Designing a minibinder against a Bacteroidota Aha1-like protein

How does a small helical binder cover a surface where aromatic rings, glycines and charged groups sit side by side? Rings and exposed backbone offer places to pack, but any polar group buried along the way gives up water and needs something in return. That is the problem posed by this target, an Activator of Hsp90 ATPase homologue 1/2-like C-terminal domain-containing protein from Bacteroidota.

Target sequence: MDNNKNKIVRTLILNAGTDKVWNALTNPVQTKKYMFNCEVTSDWKVGSEIKWKGNYEGYESGERGKILEIDKYKKLKYSSIDPNFGIELKPENYLHITYHLNDLNEKTKLILTVESFNNDPKRMEHIAGGWDNIVLPAIERIFNQ

Starting binder, 83 residues: GPMEDFAEEVFSKYNFTEEQKEEIREHLRQVGLEFPDEEDNKKLEKFLKKVIKFLEKRPEDSADKKLKIIIFLLQVYMRRLMQ

Co-folded model of the target and the binder:
């Protein structure tokens, strides 16, 4: 993979319409179920901040970013970084997360893309593992159970 | 391994129900899926020892509260790895 792009693409078929899948991506009650008990907040427009809040007993998530693209029920793209884990706030250290939703008549094809812009294969291995083993299965359990 | 050692220690120290123990095991299993190499296992071991020390500082907390702390901190650890 080149120095400015590390890319993970994953696909789920979900037994729900795009409106319900979109709710799971943007509703803080739903995001807690798959995103490590974190609640999402945003004004949901391009350029708005997006924040992920989880706290308990003195720990607080600091993950934040900006909405890069949004087309309601079809596409959500945002940047993400959490300086609380000691990552420097440089453009190359942000992740870009994209959800693309394709309507399949009462089902949804969700395409996840995660992009990194630094040369850190171990980091990308951990990111892929978290999505593959925890986040995507938890999203799937919301709809296909 | 570090996850089994952690479970053994906290289950011997605190009065968790079988349902609570299984919830801890499931979250530990999720963490274990991420760590095939020895360097990652060392980092996990250090983290889990910190969790044990944190719980020891709170002897008055109920088993249910300790469960919530363990699960929260494991989720924080996983989130950190995804950064």
């Amino acid at each position: 993979m080149d120095n400015n792009k590390n890319k993970i693409v994953r696909t789920l078929i979900l037994n729900a319409g795009t409106d319900k899948v979109w709710n799971a991506l943007t509703n803080p009650v739903q995001t807690k179920k798959y995103m490590f008990n974190c609640e999402v907040t945003s004004d949901w427009k391009v350029g708005s901040e997006i924040k992920w809040k989880g706290n308990y007993e003195g720990y607080e998530s600091g993950e934040r970013g900006k909405i890069l693209e949004i087309d309601k029920y079809k596409k959500l793209k945002y940047s993400s970084i959490d300086p609380n884990f000691g990552i420097e706030l440089k453009p190359e250290n942000y992740l870009h997360i994209t959800y693309h939703l394709n309507d399949l008549n009462e089902k949804t094809k969700l395409i996840l893309t995660v992009e990194s812009f630094n040369n850190d294969p171990k980091r990308m291995e951990h990111i892929a593992g978290g999505w593959d083993n925890i986040v995507l299965p938890a999203i799937e359990r919301i709809f296909n159970q | 391994g570090p996850m089994e050692d952690f479970a053994e220690e906290v289950f011997s120290k605190y009065n968790f129900t079988e349902e609570q123990k299984e919830e801890i095991r499931e979250h530990l299993r999720q963490v274990g899926l991420e760590f095939p190499d020895e360097e990652d296992n060392k980092k996990l071991e250090k983290f889990l020892k910190k969790v044990i020390k944190f719980l020891e500082k709170r002897p008055e907390d109920s088993a249910d509260k300790k469960l919530k702390i363990i699960i929260f901190l494991l989720q924080v650890y996983m989130r950190r790895l995804m950064q």

All structures and binding changes here are computed by a model, and none is measured.

At the start, the binder's helix 4 lies across target F36, Y56, Y59 and F85. Helix 2, the following loop and the start of helix 3 meet the target's helical stretch from K122 to I134. Below, residues belong to the binder unless marked as the target's.

1. First up is F54→N with F72→M. Predicted call: reduces binding relative to the start. F72, on helix 4, rests against target G54, N55, Y56 and Y59, while F54, on helix 3, only grazes target E57. Flexible methionine may replace a flat ring poorly here, but the variant has no reliable pose and either swap could be responsible. Neither is kept.

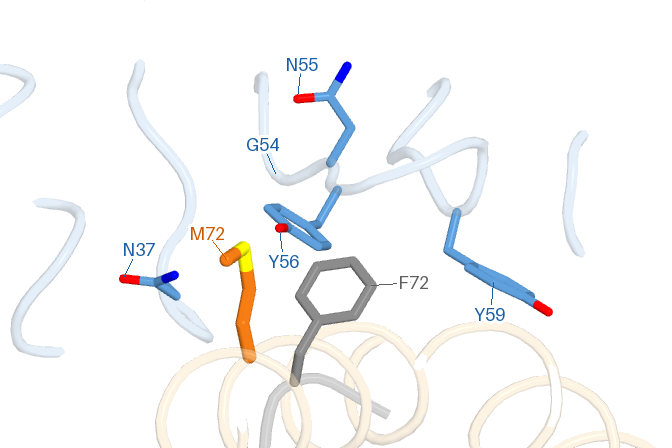
F72→M near target G54, N55, Y56 and Y59, with the old side chain gray, the new one orange and target residues blue. Only one of the repeated predictions is pictured each time, with dashes for its possible hydrogen bonds; the discussion ignores those that don't recur across predictions.

2. Flagging D40→E with K65→L: probably looser than the running best, as modelled. D40, on helix 3, forms a salt bridge with target K122 and a hydrogen bond to target H126. K65, on helix 4, pairs with target E57. Leucine removes a charge and glutamate lengthens the acid's reach, so both sites could suffer, though the model cannot place the variant with confidence. The start stays.

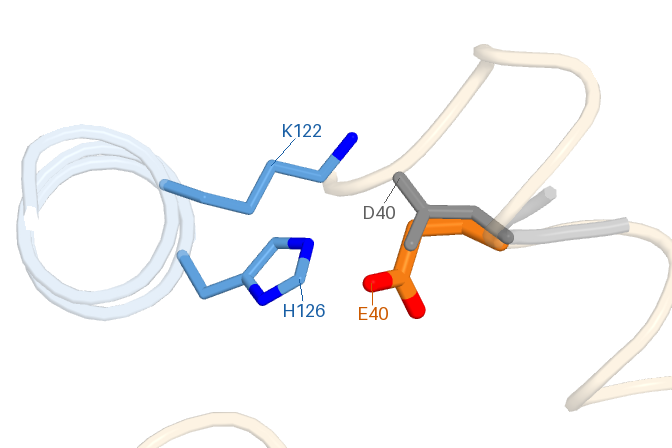
D40→E beside target K122 and H126, with the variant laid onto the earlier pose.

3. L33→A with N41→E appears, in the model, to impair binding. L33, on helix 2, leans on target N133, whereas N41, on helix 3, has no lasting target contact. Alanine offers less packing surface, and glutamate adds charge to an already acidic stretch of the binder. Without a dependable pose, these remain guesses. Both swaps are dropped.

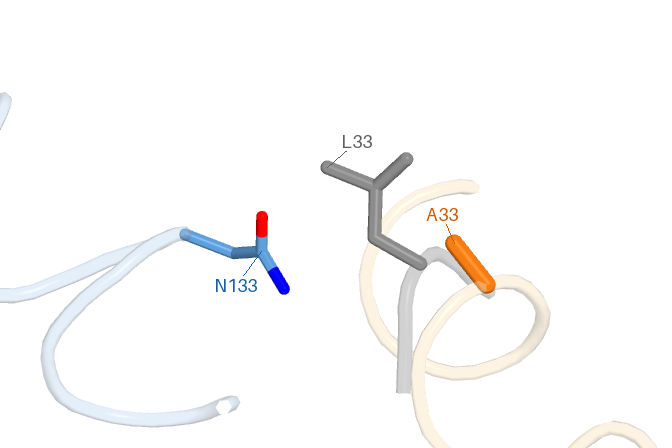
L33→A beside target N133.

4. After I69→L, the binder is expected to show roughly the affinity of the running best. On helix 4, isoleucine touches target Y56 and E57, while leucine keeps only the tyrosine contact. The salt bridge from K65 to target E57 also goes, which suggests that this pair contributes little. I69 stays.

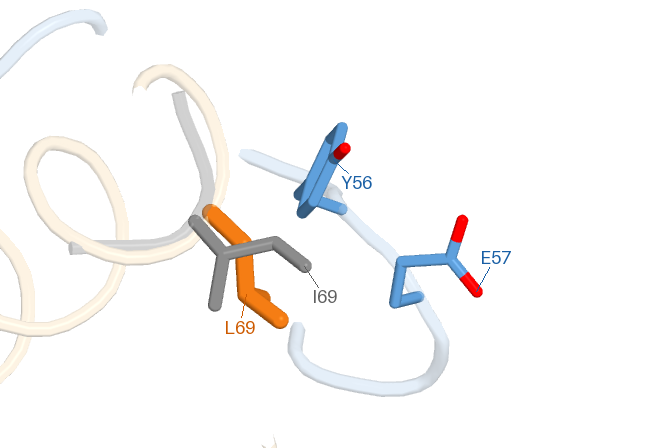
I69→L beside target Y56 and E57.

5. Next is L33→V with Q83→M. Predicted call: reduces binding. The terminal Q83 sits against target D82 and F85 and hydrogen-bonds to the backbone of target D82, a bond methionine's side chain cannot donate. Valine is shorter than the leucine touching target N133 and less comfortable in a helix. No trustworthy pose emerges to favor either explanation, and the pair is discarded.

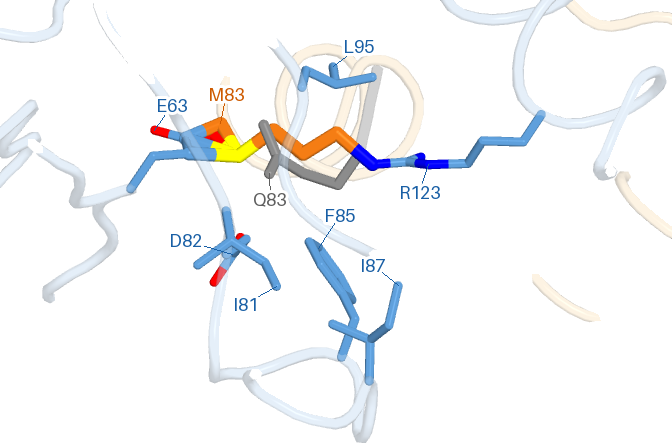
Q83→M among target E63, D82, F85 and R123.

6. Flagging V76→D with R80→K: probably tighter than the running best, by prediction. On helix 4, V76 lies against target Y59 and F85, whereas aspartate contacts and hydrogen-bonds to target S61. K80 rests on target F85 just as arginine does. Q83 gains contact with target E63, while R79 loses target C38 and its hydrogen bond to target S61, and R58 loses its bridge to target E57. A polar residue plausibly suits the serine hydroxyl better than valine, although this trial cannot separate the swaps. Both carry forward.

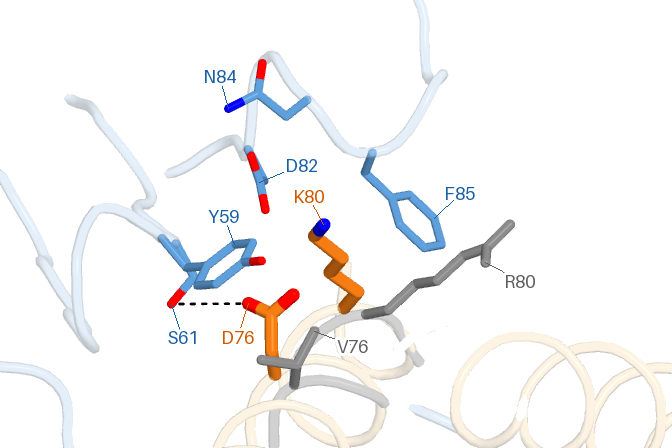
V76→D and R80→K near target Y59, S61 and F85.

7. R58→N with M82→H appears to impair binding in the prediction. M82, near the end of helix 4, nestles among target F36, I127, G130, W131 and V135, and the loop residue R58 hydrogen-bonds to target Y59. The variant docks differently, with N58 bonding to target R141 and H82 finding no stable partner. Polar histidine may fit that greasy pocket poorly, though the loop swap could also contribute. Neither is kept.

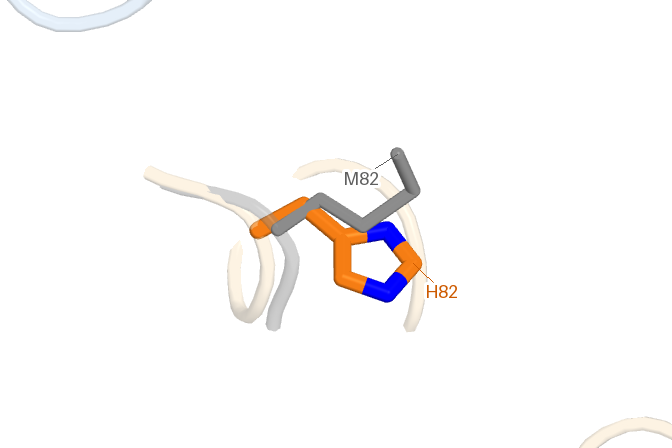
M82→H, with the old binder laid onto the new pose.

8. After R58→I and K68→I, the binder is predicted to show a large loss in affinity. Isoleucine cannot reproduce arginine's hydrogen bond to target Y59. On helix 4, it may also lack the reach that lets K68 lie against target Y56. The model settles on no clear pose, so the size of the loss is unexplained. The running best stands.

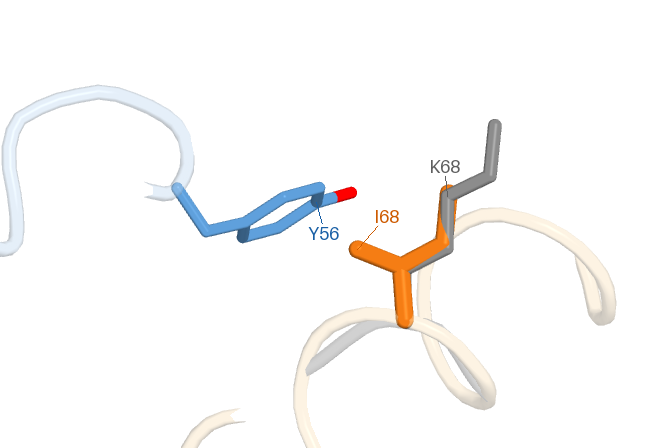
K68→I beside target Y56, with the variant laid onto the earlier pose.

9. Now E34→I alone. Predicted call: enhances binding. The glutamate on helix 2 hydrogen-bonds to the backbone of target G130, while isoleucine packs against target H126, G130 and I134. Glycine leaves room on the face of the target helix, and filling it with a nonpolar group likely pays better than holding a carboxylate there. I34 carries forward.

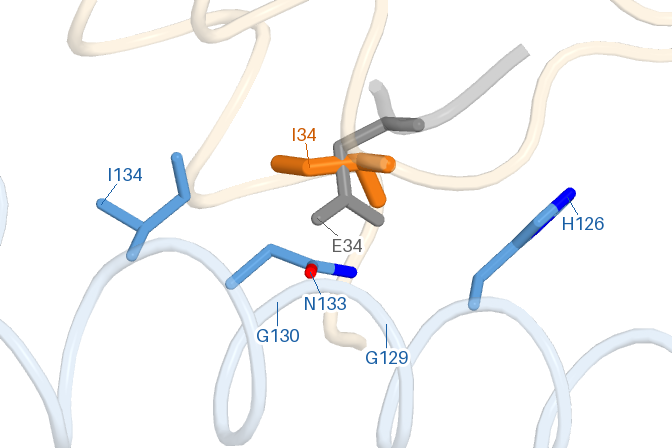
E34→I beside target H126, G130 and I134.

10. Flagging K80→R: probably indistinguishable from the running best in computed affinity. Both long, basic side chains lie against target F85, so K80 stays. Since reversing this swap changes little, the gain in trial 6 probably comes from V76→D.

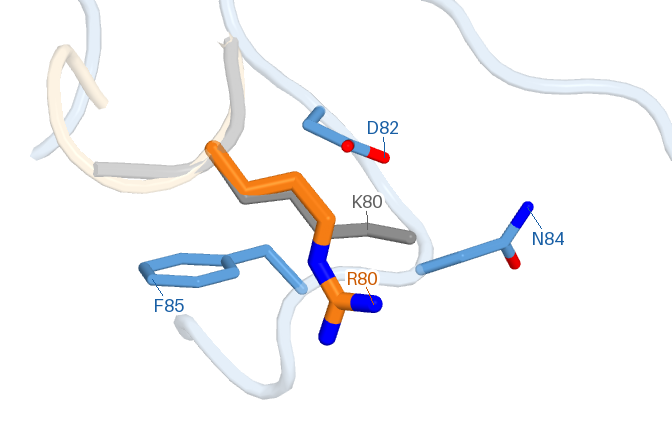
K80→R near target D82, N84 and F85.

11. P36→V with I69→L appears to improve modelled binding. P36, in the loop after helix 2, makes no consistent contact, but valine reaches target K122, E125 and H126. Nearby, D37 now packs against target K122 and E39 forms a salt bridge with it. L69 touches target Y59 as well as Y56, and K65 trades its bridge to target E57 for a backbone hydrogen bond to target Y56. I69→L alone is neutral in trial 4, so valine is the likelier source, although the background differs. Both carry forward.

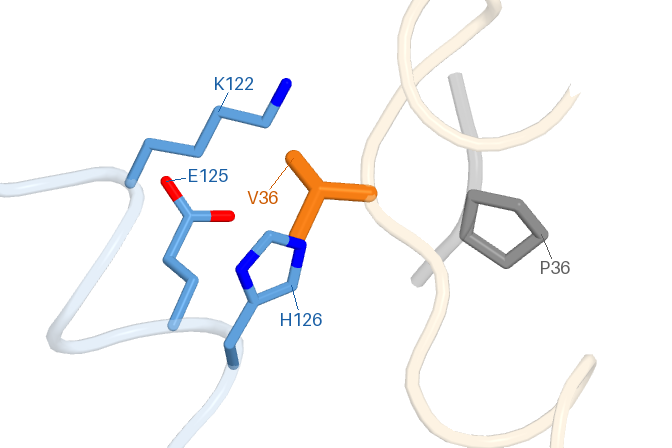
P36→V near target K122, E125 and H126, with the old binder laid onto the new pose.

12. After F72→Y and R79→Y, expect a large loss in computed affinity. F72 covers target G54 to Y56 and Y59 to S61. R79, also on helix 4, touches target F36, bridges to target E63 and D82, and hydrogen-bonds to target S61 and the backbone of target G62. The variant adopts another pose, with both tyrosines on the target helix around H126. Losing the positive charge and adding a hydroxyl to a snug ring could each unsettle the original fit. Both are dropped.

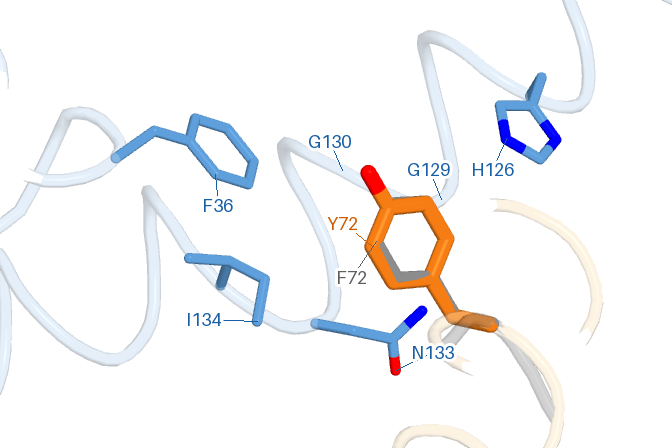
F72→Y near target H126, G130, N133 and I134, with the old binder laid onto the new pose.

13. On to L33→Q with K50→E. Predicted call: does little to binding. Glutamine keeps leucine's packing and backbone hydrogen bond with target N133, so position 33 apparently need not be hydrophobic. Position 50, on helix 3, has no persistent contact either way. Packing of D37 on target K122 and of L69 on target Y59 lapses without evident cost. Neither swap is adopted.

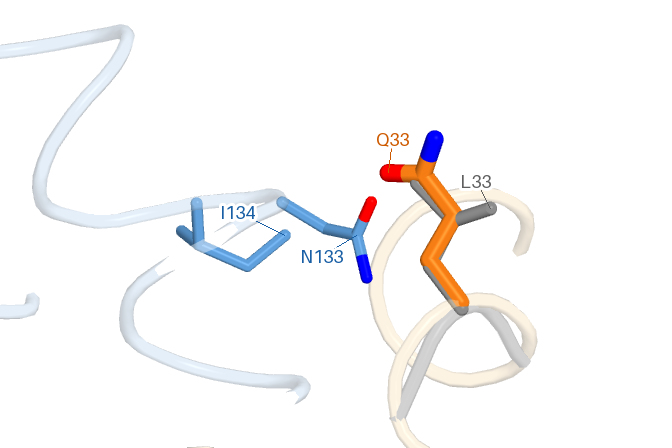
L33→Q beside target N133 and I134.

14. Flagging D40→N with M82→Y: probably far looser than the running best, according to the model. Asparagine removes the charge that D40 pairs with target K122. Tyrosine puts a rigid, bulky ring where methionine bends among target F36, I127, G130, W131 and V135. Either could be costly, and there is no convincing pose to inspect. D40 and M82 stay.

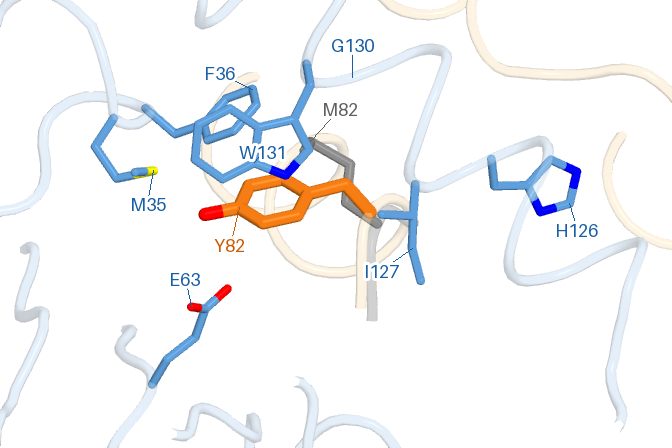
M82→Y among target F36, I127, G130 and W131.

15. Q83→E appears to have little effect on predicted binding. Glutamate preserves the packing on target E63, D82 and F85, along with the backbone-mediated hydrogen bonds to target D82 and R123. The hydrogen bond to target E63 gives way to a close approach of like charges, and D37 stops packing on target K122. The retained shape seemingly matters more than the charge. Q83 stays.

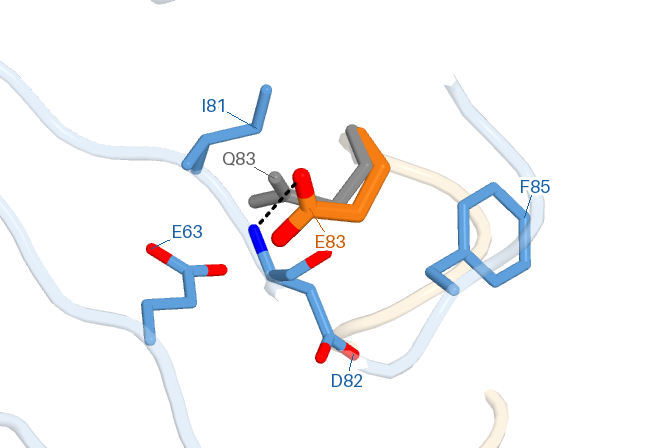
Q83→E beside target E63, D82 and F85.

16. After L69→K and D76→S, the binder is expected to be about level in affinity with the running best. Lysine holds target Y56 but loses target Y59. Serine gives up the bond to target S61 and only brushes target F85. R79 gains target C38 and F85 while losing its bond to target G62, and Q83 gains target I87. Such shifts may compensate, or a small polar residue at 76 may simply be enough. Neither swap is kept.

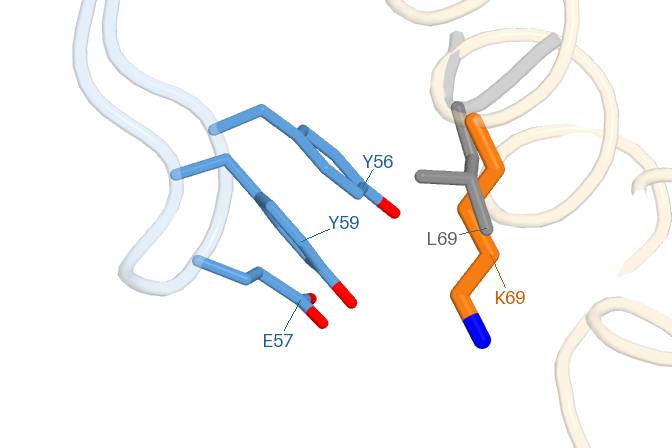
L69→K near target Y56, E57 and Y59.

17. Consider F72→L with Q75→S. Predicted call: reduces binding. Of the broad strand surface under F72, leucine reaches only target Y56. S75, on helix 4, retains contact with target F36 and adds a hydrogen bond to target N37. L69 slips off target Y59, and R79 off target G62. The contacts point toward the missing ring, though the swaps are not tested separately. Both are dropped.

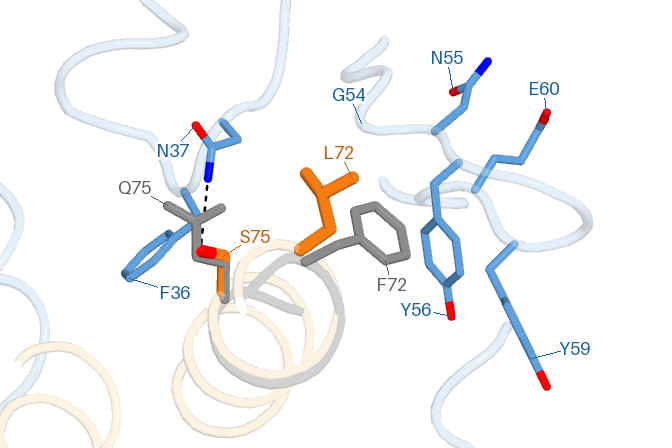
F72→L and Q75→S near target F36, N37, Y56 and Y59.

18. Flagging L69→G with K80→R: probably indistinguishable from the running best in the model. Glycine loses target Y59 and scarcely meets target Y56, while R80 keeps target F85. F54 moves against target Y56 and K65 regains its bridge to target E57, perhaps offsetting the lost packing. Position 69 looks tolerant, and the running best is unchanged.

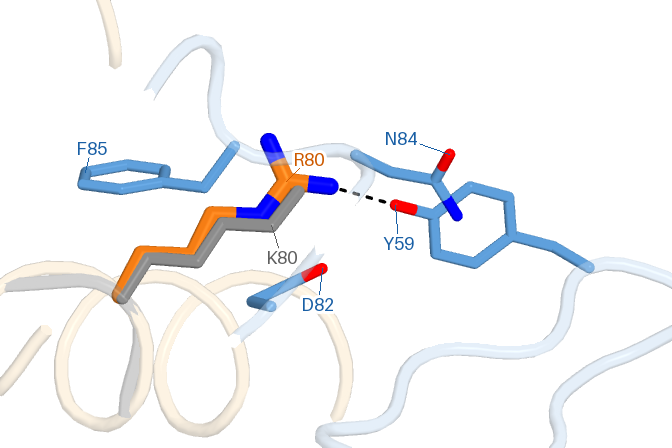
K80→R near target Y59, D82, N84 and F85.

19. F35→I with F54→E appears to improve predicted binding. F54 has no steady partner in the running best, whereas glutamate packs against target Y59 and hydrogen-bonds to it, a natural pairing for a carboxylate and a tyrosine. Loop position 35 makes no regular contact before or after, but could act indirectly, as V36 loses packing on target E125 and D37 on target K122. L81 exchanges packing on target H126 for a backbone hydrogen bond. The new tyrosine contact is a plausible reason, but neither swap is isolated. Both carry forward.

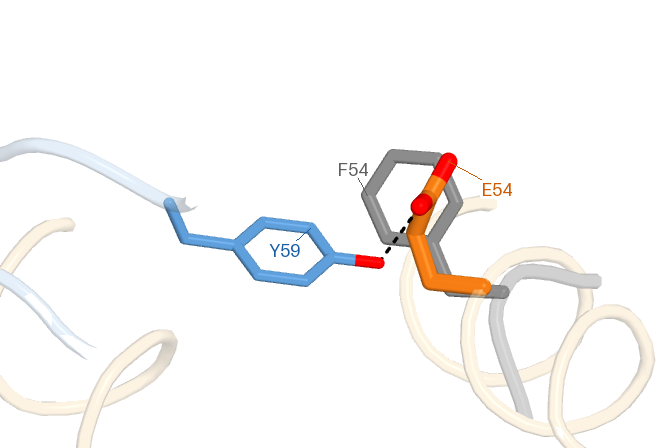
F54→E beside target Y59.

The overall best is the design from trial 19, predicted to bind far better than the start and modelled with a confident interface. It carries E34→I, F35→I, P36→V, F54→E, I69→L, V76→D and R80→K.

Final sequence: GPMEDFAEEVFSKYNFTEEQKEEIREHLRQVGLIIVDEEDNKKLEKFLKKVIKELEKRPEDSADKKLKLIIFLLQDYMRKLMQ

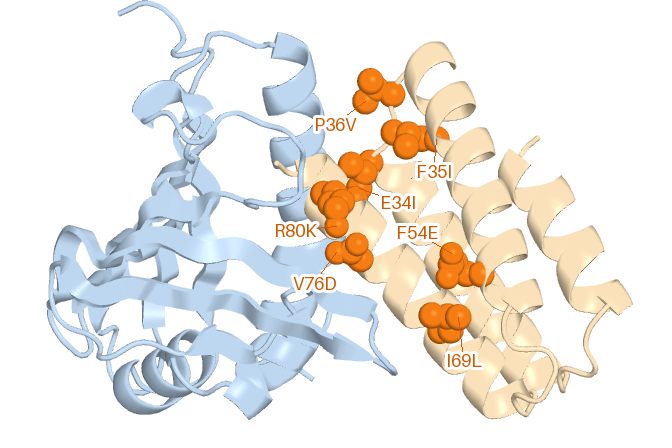
The final complex, with the target pale blue, the binder pale orange and side chains that differ from the start as orange spheres.

So what does this target want? The predictions favor a helix 4 that lays phenylalanine at 72 across the target strands, offers arginine at 79 to target E63 and D82, and tucks methionine at 82 beside target F36 and W131. They also favor a small polar residue at 76, and accept glutamine or glutamate at 83. Against the target helix, they prefer branched nonpolar residues at 34 and probably 36, with acids at 37, 39 and 40 around target K122. Glutamate at 54, facing target Y59, is favored together with isoleucine at 35.

Position 69 tolerates varied side chains, 80 takes lysine or arginine, and 33 takes leucine or glutamine. The predictions argue against replacing F72 or R79, putting a polar ring at 82, altering D40, shortening residue 33, or giving up the long basic side chains at 58 and 68. Each of those warnings comes from paired swaps, so the blame on any single position remains an inference.